Designing a minibinder against a hemerythrin-like protein

The target was a hemerythrin-like domain-containing protein from Gammaproteobacteria incertae sedis, possibly a single domain of a longer chain. Its binding site was a broad, mostly helical surface, rich in aliphatic and aromatic side chains, with several acidic residues among them.

Target sequence: MSALTDELKADHAWVLEKLEEVKRKGIVSEDAVETLMSIKNALIGHLQKEDAKLYPVLNKAAESDNRLKNNLKIFAKDMEQITADAIAFFDRYSTTTSDSAFAEDIGALFSRLKRRISTEEKMLYSEYDKVS

Starting binder, 83 residues: NKKKKKKKLTKKIAKIMRDILKDYVDKLDISEEAKKEAYKLIEKRVPVFEKKLYENPDGLFLAFLLFFFLLKFFQRLAFLNSS

Predicted complex (target, then binder):
């Protein structure tokens, strides 16, 4: 385990805990603006660390490791599909969508997020730890 | 009071969503005509999204989820272009 991936995992744990809190409480409290901005800033910082420190190392290693290269491609495809699903859900929600299936759809989307985070930690960050 | 703060929060969230979506469209490799249509759609959808956030607290959780997914996708586009 490296200091970078420990930090990235801590970012994930923090954001997930905050999302669970928001799901449980809703955003009706006086600190809701602070919570939103904290989550937004944490996500931006997290993604910047991945872009600046994680992916350059993995891409370099993948130049001489076809198994890693293929795994990165699969990981990229998965993210494209998850993002497309989130955008489609936004489109449905921002029109005249009925509320009867809404809670189920939100729960499914949150479960997809948690699965993606788990895969990042088990595959992507593990590969980084092997080569750094 | 509560209603005033809730309205201010939902307006902030809607603005953040609009900005994220516009940045995403800006980075797409598509024609300027297609970008203009996407911007029109964003401007049409965001006010509806804002209203639903105000009326339905569960929608705020959705907004956080969508921010995460959209930001991750934006990162992936930047990553692919830089490699």
């Amino acid at each position: 385990m490296s200091a970078l991936t420990d930090e990235l995992k801590a970012d994930h744990a923090w954001v997930l805990e905050k999302l669970e809190e928001v799901k449980r409480k809703g955003i009706v409290s006086e600190d809701a603006v602070e919570t939103l901005m904290s989550i937004k800033n944490a996500l931006i910082g997290h993604l910047q660390k991945e872009d600046a420190k994680l992916y350059p190392v993995l891409n370099k290693a993948a130049e001489s490791d076809n198994r890693l290269k293929n795994n990165l491609k699969i990981f990229a495809k998965d993210m494209e599909q998850i993002t497309a699903d989130a955008i489609a859900f936004f489109d449905r929600y921002s029109t005249t969508t009925s509320d009867s299936a809404f809670a189920e759809d939100i729960g499914a989307l949150f479960s997809r997020l948690k699965r993606r985070i788990s895969t990042e930690e088990k595959m992507l960050y593990s590969e980084y730890d092997k080569v750094s | 009071n509560k209603k005033k703060k809730k309205k201010k929060l939902t307006k902030k969230i809607a603005k953040i969503m609009r900005d994220i979506l516009k940045d995403y469209v800006d980075k797409l490799d598509i024609s300027e005509e297609a970008k203009k249509e996407a911007y029109k759609l964003i401007e049409k959808r965001v006010p509806v999204f804002e209203k639903k956030l105000y009326e339905n607290p569960d929608g705020l959780f959705l907004a956080f989820l969508l921010f995460f997914f959209l930001l991750k996708f934006f990162q992936r586009l930047a990553f692919l272009n830089s490699s």

The binder had three helices, and the third made most of the contacts. A script chose substitutions and applied them to the incumbent, the best design so far, against which each variant was judged. All structures and changes in binding described here were predicted by computation, and none was observed experimentally.

L65Y, in the binder's third helix, weakened the modelled interaction. The leucine had packed against target L109 and F110, whereas the tyrosine variant could not be placed reliably on the target. A larger ring ending in a hydroxyl may have fitted poorly among those nonpolar side chains. The starting design remained the incumbent.

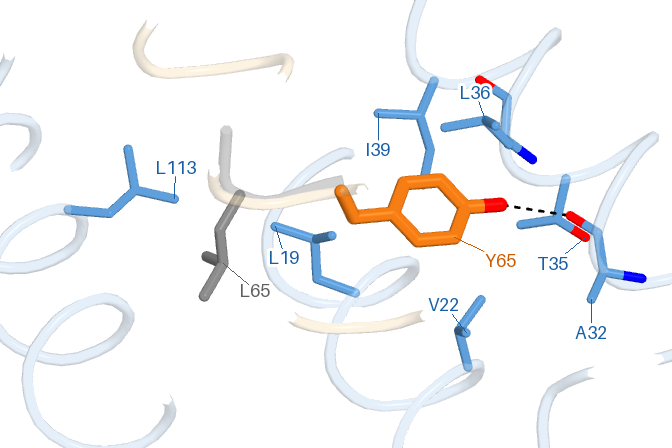
L65Y with target L19, V22, L36, I39 and L113, showing the old side chain in gray, the new one in orange and target residues in blue. Dashes in these pictures mark polar contacts in a single prediction; a bond that most other predictions lack is treated as absent in the text.

L66Q, one position along, made the modelled interaction much stronger. The leucine had touched target A86 and F90, and the glutamine kept only F90. Meanwhile the binder's first helix gained contacts with target V28, E30 and V33, and its second lost some with F90, Y93 and S94. The polar side chain may have let the binder settle differently, though its own contacts did not explain the gain. This variant became the incumbent.

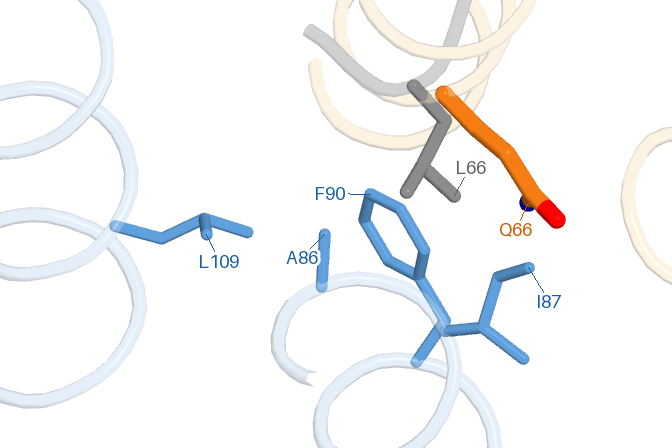
L66Q beside target A86, I87, F90 and L109.

Combining L60V with L65K left the modelled interaction far weaker. Binder L60 had rested against target V22, G26, I27 and A32, and binder L65 against L109 and F110. The variant had no dependable pose. Shortening one hydrophobic side chain and putting a charge in place of another could each have done harm, and neither was kept.

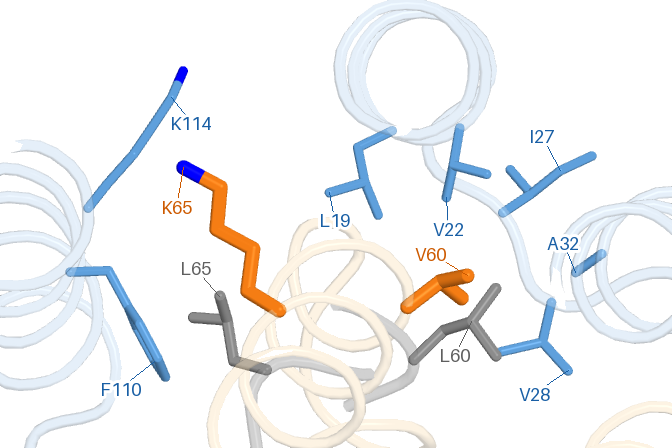
L60V and L65K with target L19, V22, I27, A32 and F110.

L9Q together with L65W also produced a much weaker modelled interaction and was discarded. In the first helix, L9 had packed on target V28, S29 and E30, while glutamine only grazed V28 and S29. Tryptophan at binder position 65 kept target F110 but exchanged L109 for L113. The blame could not be divided, although the result fitted the idea that this spot suited leucine better than a bulky ring.

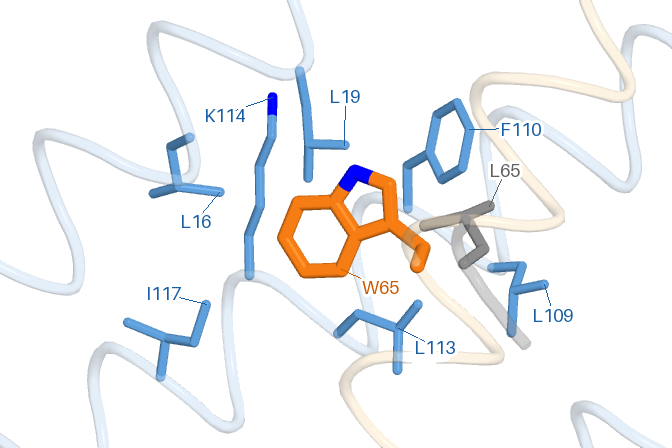
L65W among target L19, L109, F110, L113 and I117.

With R45V and L60V, the modelled interaction weakened sharply and the incumbent stayed. Binder R45, in the second helix, gave up a salt bridge to target D91 and packing on I87, and its replacement touched F90. Valine at binder position 60 lost the leucine's contacts around target I27 and hardly reached F102, while the binder as a whole shifted. L60V had now appeared in two poor variants, suggesting that leucine's reach mattered, but it was never tested alone.

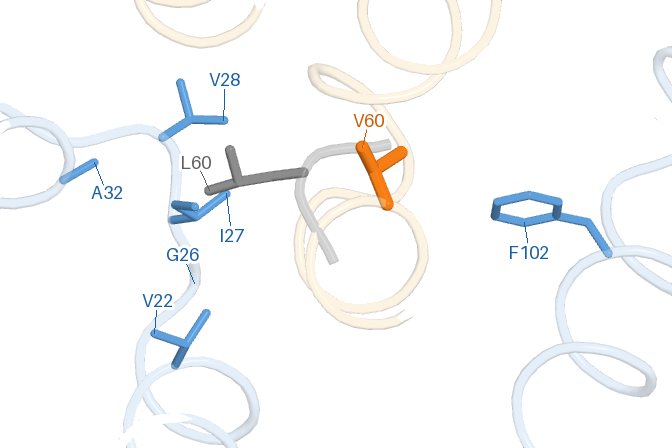
L60V with target V22, G26, I27, A32 and F102.

K52V and F69L together strengthened the modelled interaction. Binder K52, in the second helix, had hydrogen-bonded to the backbone of target F90 and Y93, whereas valine merely brushed F90 and S94. In the third helix, leucine kept the phenylalanine's contacts with target L109 and L113 but dropped M79, I82 and A86. Binder F64 gained target T35, and binder L65 gained L113. Smaller side chains may have eased the seating of their neighbors, though neither substitution could be credited separately. Both were carried forward.

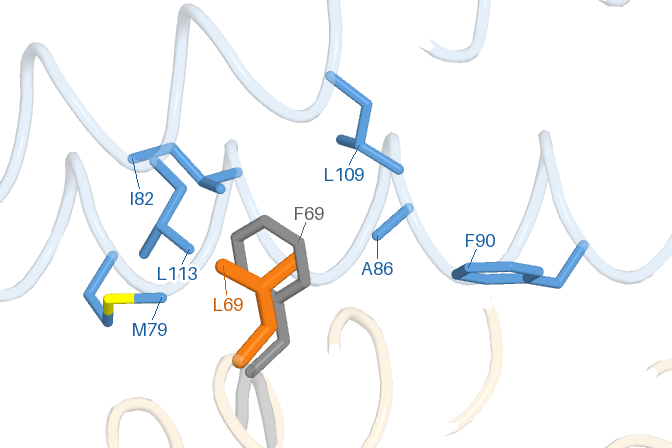
F69L with target M79, I82, A86, L109 and L113.

I16L, in the first helix, left the modelled interaction essentially unchanged. Isoleucine had touched target L36, and leucine added V33 and M37. This hydrophobic patch apparently accepted either shape, and the wider contact brought no predicted advantage, so the isoleucine stayed.

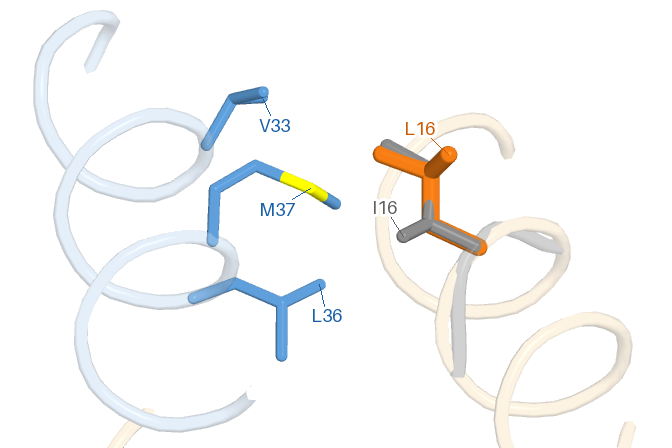
I16L against target V33, L36 and M37.

The modelled interaction grew stronger with V48K and F49W, neighbors in the second helix. Binder V48 had packed on target F90, while lysine made only glancing contact with F90 and D91. Binder F49 had lacked a consistent partner, but tryptophan reached target F90. The larger ring plausibly took over the covering of that aromatic side chain, although the pair was never separated. The first helix also regained contacts with target V28, E30 and V33. This became the incumbent.

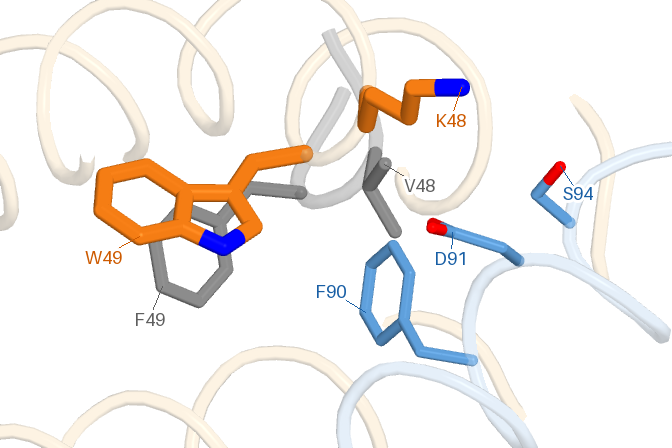
V48K and F49W beside target F90, D91 and S94.

D58Q paired with K72D gave a weaker modelled interaction and was not kept. In the loop before the binder's third helix, glutamine retained the aspartate's contact with target F102 but lost I106. Binder K72 had formed salt bridges with target E50 and E120, and aspartate paired with R116 instead, still touching M79. Binder Y24, F67 and F68 also lost contacts, so the cost may have been spread across the interface.

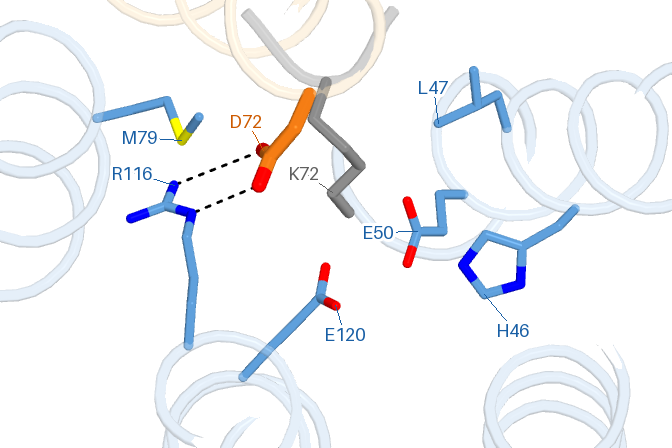
K72D with target E50, M79, R116 and E120.

L62A, near the start of the third helix, made no appreciable difference to the modelled interaction. Alanine touched target F89, F90, F102 and I106, just as leucine had. The helix probably lay close enough there for a methyl group to suffice. The incumbent kept its leucine.

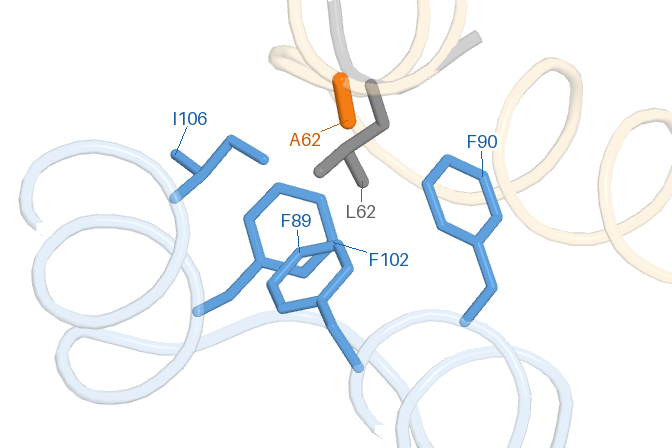
L62A among target F89, F90, F102 and I106.

After R76M, farther along that helix, the modelled interaction held steady. Arginine had packed on target A76, M79 and E80 and formed a salt bridge with E80. Methionine kept A76 and M79 and added Y55 and F75, so nonpolar packing may have offset the lost charge pair. It was not adopted.

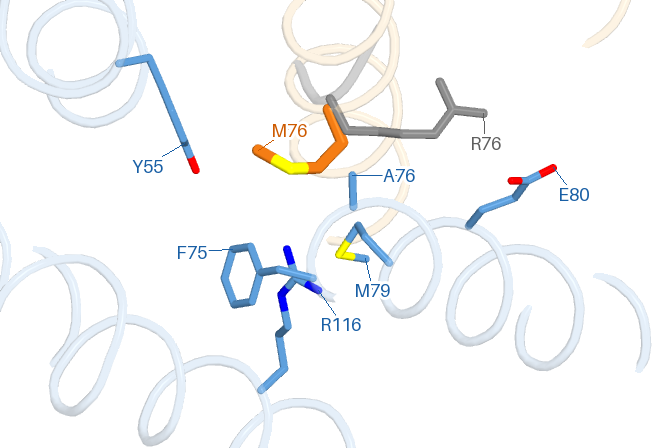
R76M with target Y55, F75, A76, M79 and E80.

K72D by itself left the modelled interaction about level. Salt bridges to target E50 and E120 again gave way to one with R116, while M79 stayed in contact. With both kinds of charge nearby, the target seemed able to accommodate either sign. Charge reversal alone thus did not account for the earlier loss with D58Q, and the lysine was retained.

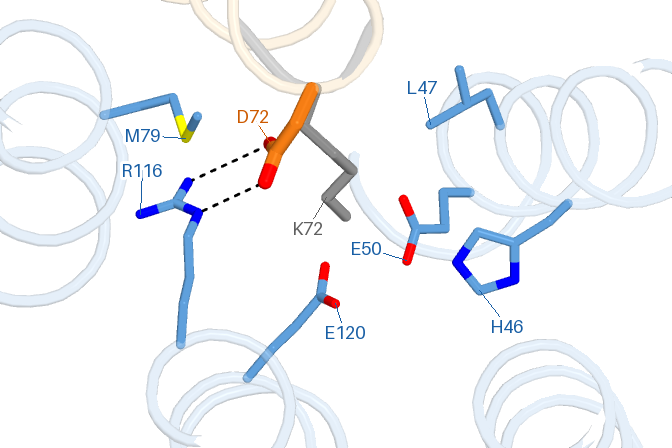
K72D near target H46, E50, M79, R116 and E120.

R45L with P57D neither strengthened nor weakened the modelled interaction. Leucine traded the arginine's salt bridge to target D91 for packing on I87. At binder loop position 57, proline and aspartate alike scarcely touched target G26. The salt bridge therefore looked dispensable, which cast more suspicion on L60V in the earlier pairing with R45V. The incumbent was unchanged.

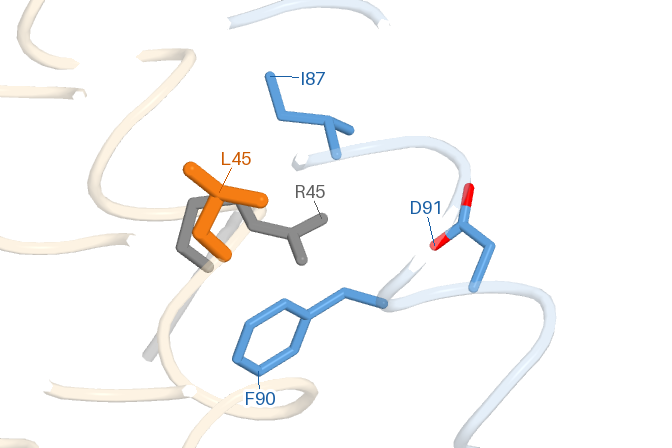
R45L beside target I87, F90 and D91.

K51S had little effect on the modelled interaction and was not carried forward. The lysine, in the second helix, had leaned on target T95, while serine just skimmed S94. Contact with this polar target loop apparently contributed little.

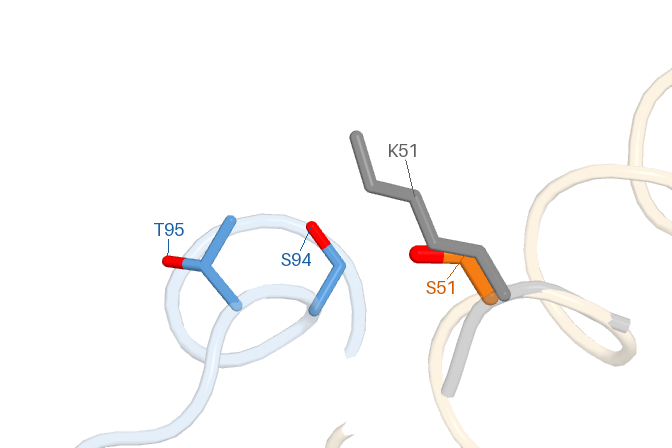
K51S near target S94 and T95.

For I20A and L71V together, the modelled interaction stayed much the same. Both shortened side chains lost target I44. Alanine in the binder's first helix still touched target K40, and valine in its third kept L43 and L47. That remaining packing seemed sufficient, but the incumbent was not displaced.

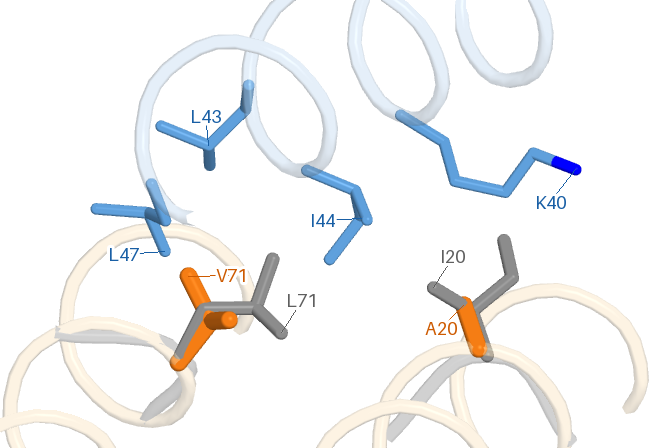
I20A and L71V with target K40, L43, I44 and L47.

L53F and R76N yielded a weaker modelled interaction and were set aside. Binder L53, in the second helix, had packed on target V28, whereas phenylalanine found no lasting partner. Asparagine at binder position 76 lost target E80, kept A76 and M79, and hydrogen-bonded to the backbone of A76. Since methionine had also given up the salt bridge without penalty, that loss alone was an unlikely cause. The shorter polar side chain or the new ring could have been responsible.

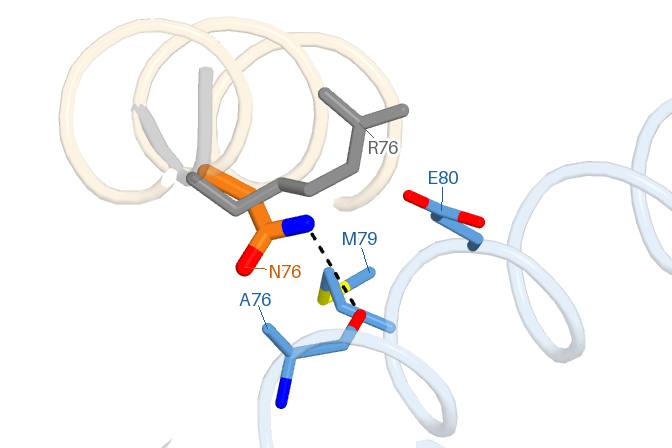
R76N with target A76, M79 and E80.

L28M with L70R greatly weakened the modelled interaction. Both leucines had been marginal to the interface, with binder L28, in a loop, grazing target D51 and binder L70, in the third helix, grazing T83. No trustworthy pose emerged for the variant, and the old contacts did not explain so large a loss. Arginine may have brought charge into a nonpolar environment or disturbed the binder's own packing, but it was not tested alone. Both leucines stayed.

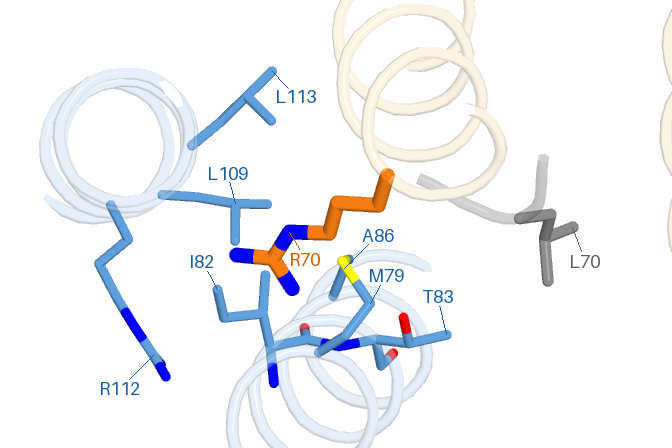
L70R, with the variant laid onto the earlier design's pose, near target I82, T83, A86, R112 and L113.

On its own, D58Q left the modelled interaction practically where it had been and was not adopted. Glutamine touched target F102 and I106, as aspartate had, suggesting that this loop position did not need a charge. D58Q and K72D had each been neutral singly and unfavorable together, for reasons the contacts did not make clear.

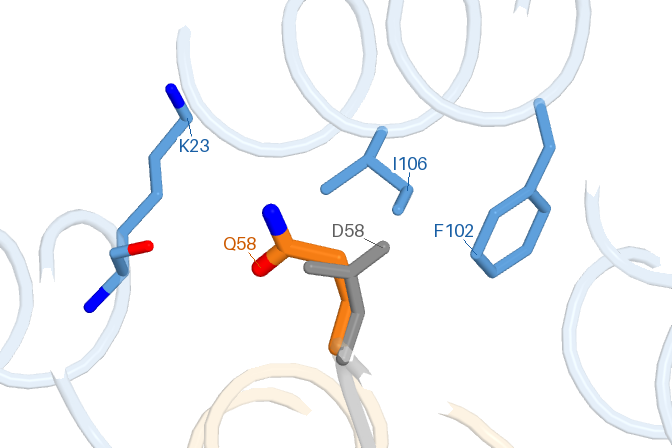
D58Q with target K23, F102 and I106.

F68Y and L80I, both in the third helix, brought no clear change in the modelled interaction and were not kept. Tyrosine preserved the phenylalanine's contacts with target V15, L43 and L113 but lost L19 and I117. Isoleucine touched target A76 just as leucine had. The pocket around binder position 68 seemed to tolerate a hydroxyl, at least in this pairing.

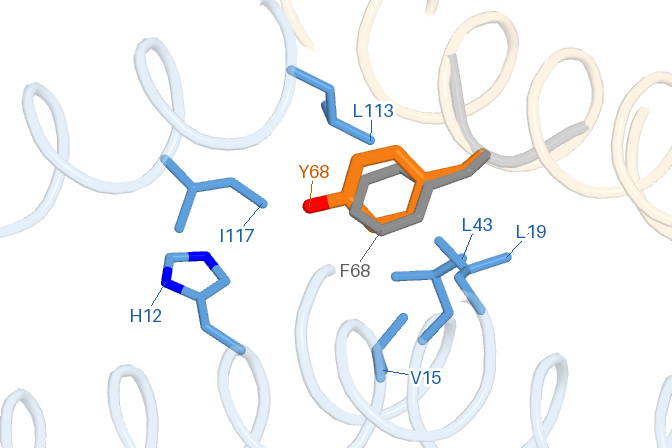
F68Y among target V15, L19, L43, L113 and I117.

The best design overall carried V48K, F49W, K52V, L66Q and F69L. Its modelled interaction was much stronger than that of the starting design, and its interface was predicted with confidence.

Final binder: NKKKKKKKLTKKIAKIMRDILKDYVDKLDISEEAKKEAYKLIEKRVPKWEKVLYENPDGLFLAFLQFFLLLKFFQRLAFLNSS

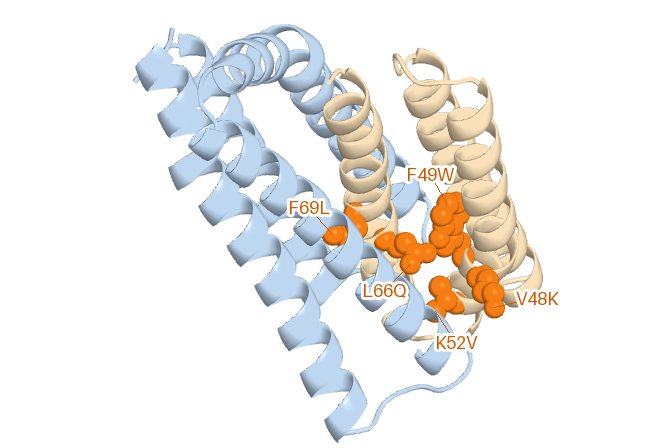
The final complex, with the target in pale blue, the binder in pale orange and the side chains that differ from the start as orange spheres.

The predictions favored a binder whose third helix laid hydrophobic side chains along the target. Binder L60, F61, F64, L65 and F68 covered the surface running from target V22 and I27 to L43, F110 and L113, although F61 and F64 were never varied. Leucine was preferred at binder position 65 and probably at 60, and an aromatic ring served at 68. The first helix added packing around target V28, V33 and L36. Near target F90, the predictions favored glutamine over leucine at binder position 66, the clearest gain from a single substitution. They also favored K48 with W49, and V52 with L69, in each case as a pair.

Binder K72 and Q75 met the acidic patch around target E50 and D51, but the salt bridges from binder positions 45, 72 and 76 were each replaceable. Binder positions 16, 51, 58 and 62 also had latitude. The predictions argued against tyrosine at binder position 65 and, less directly because they came with other substitutions, against lysine or tryptophan there, valine at 60 and arginine at 70. The pairs L53F with R76N and D58Q with K72D were disfavored too, the latter showing that substitutions harmless singly could weaken the modelled interaction when combined.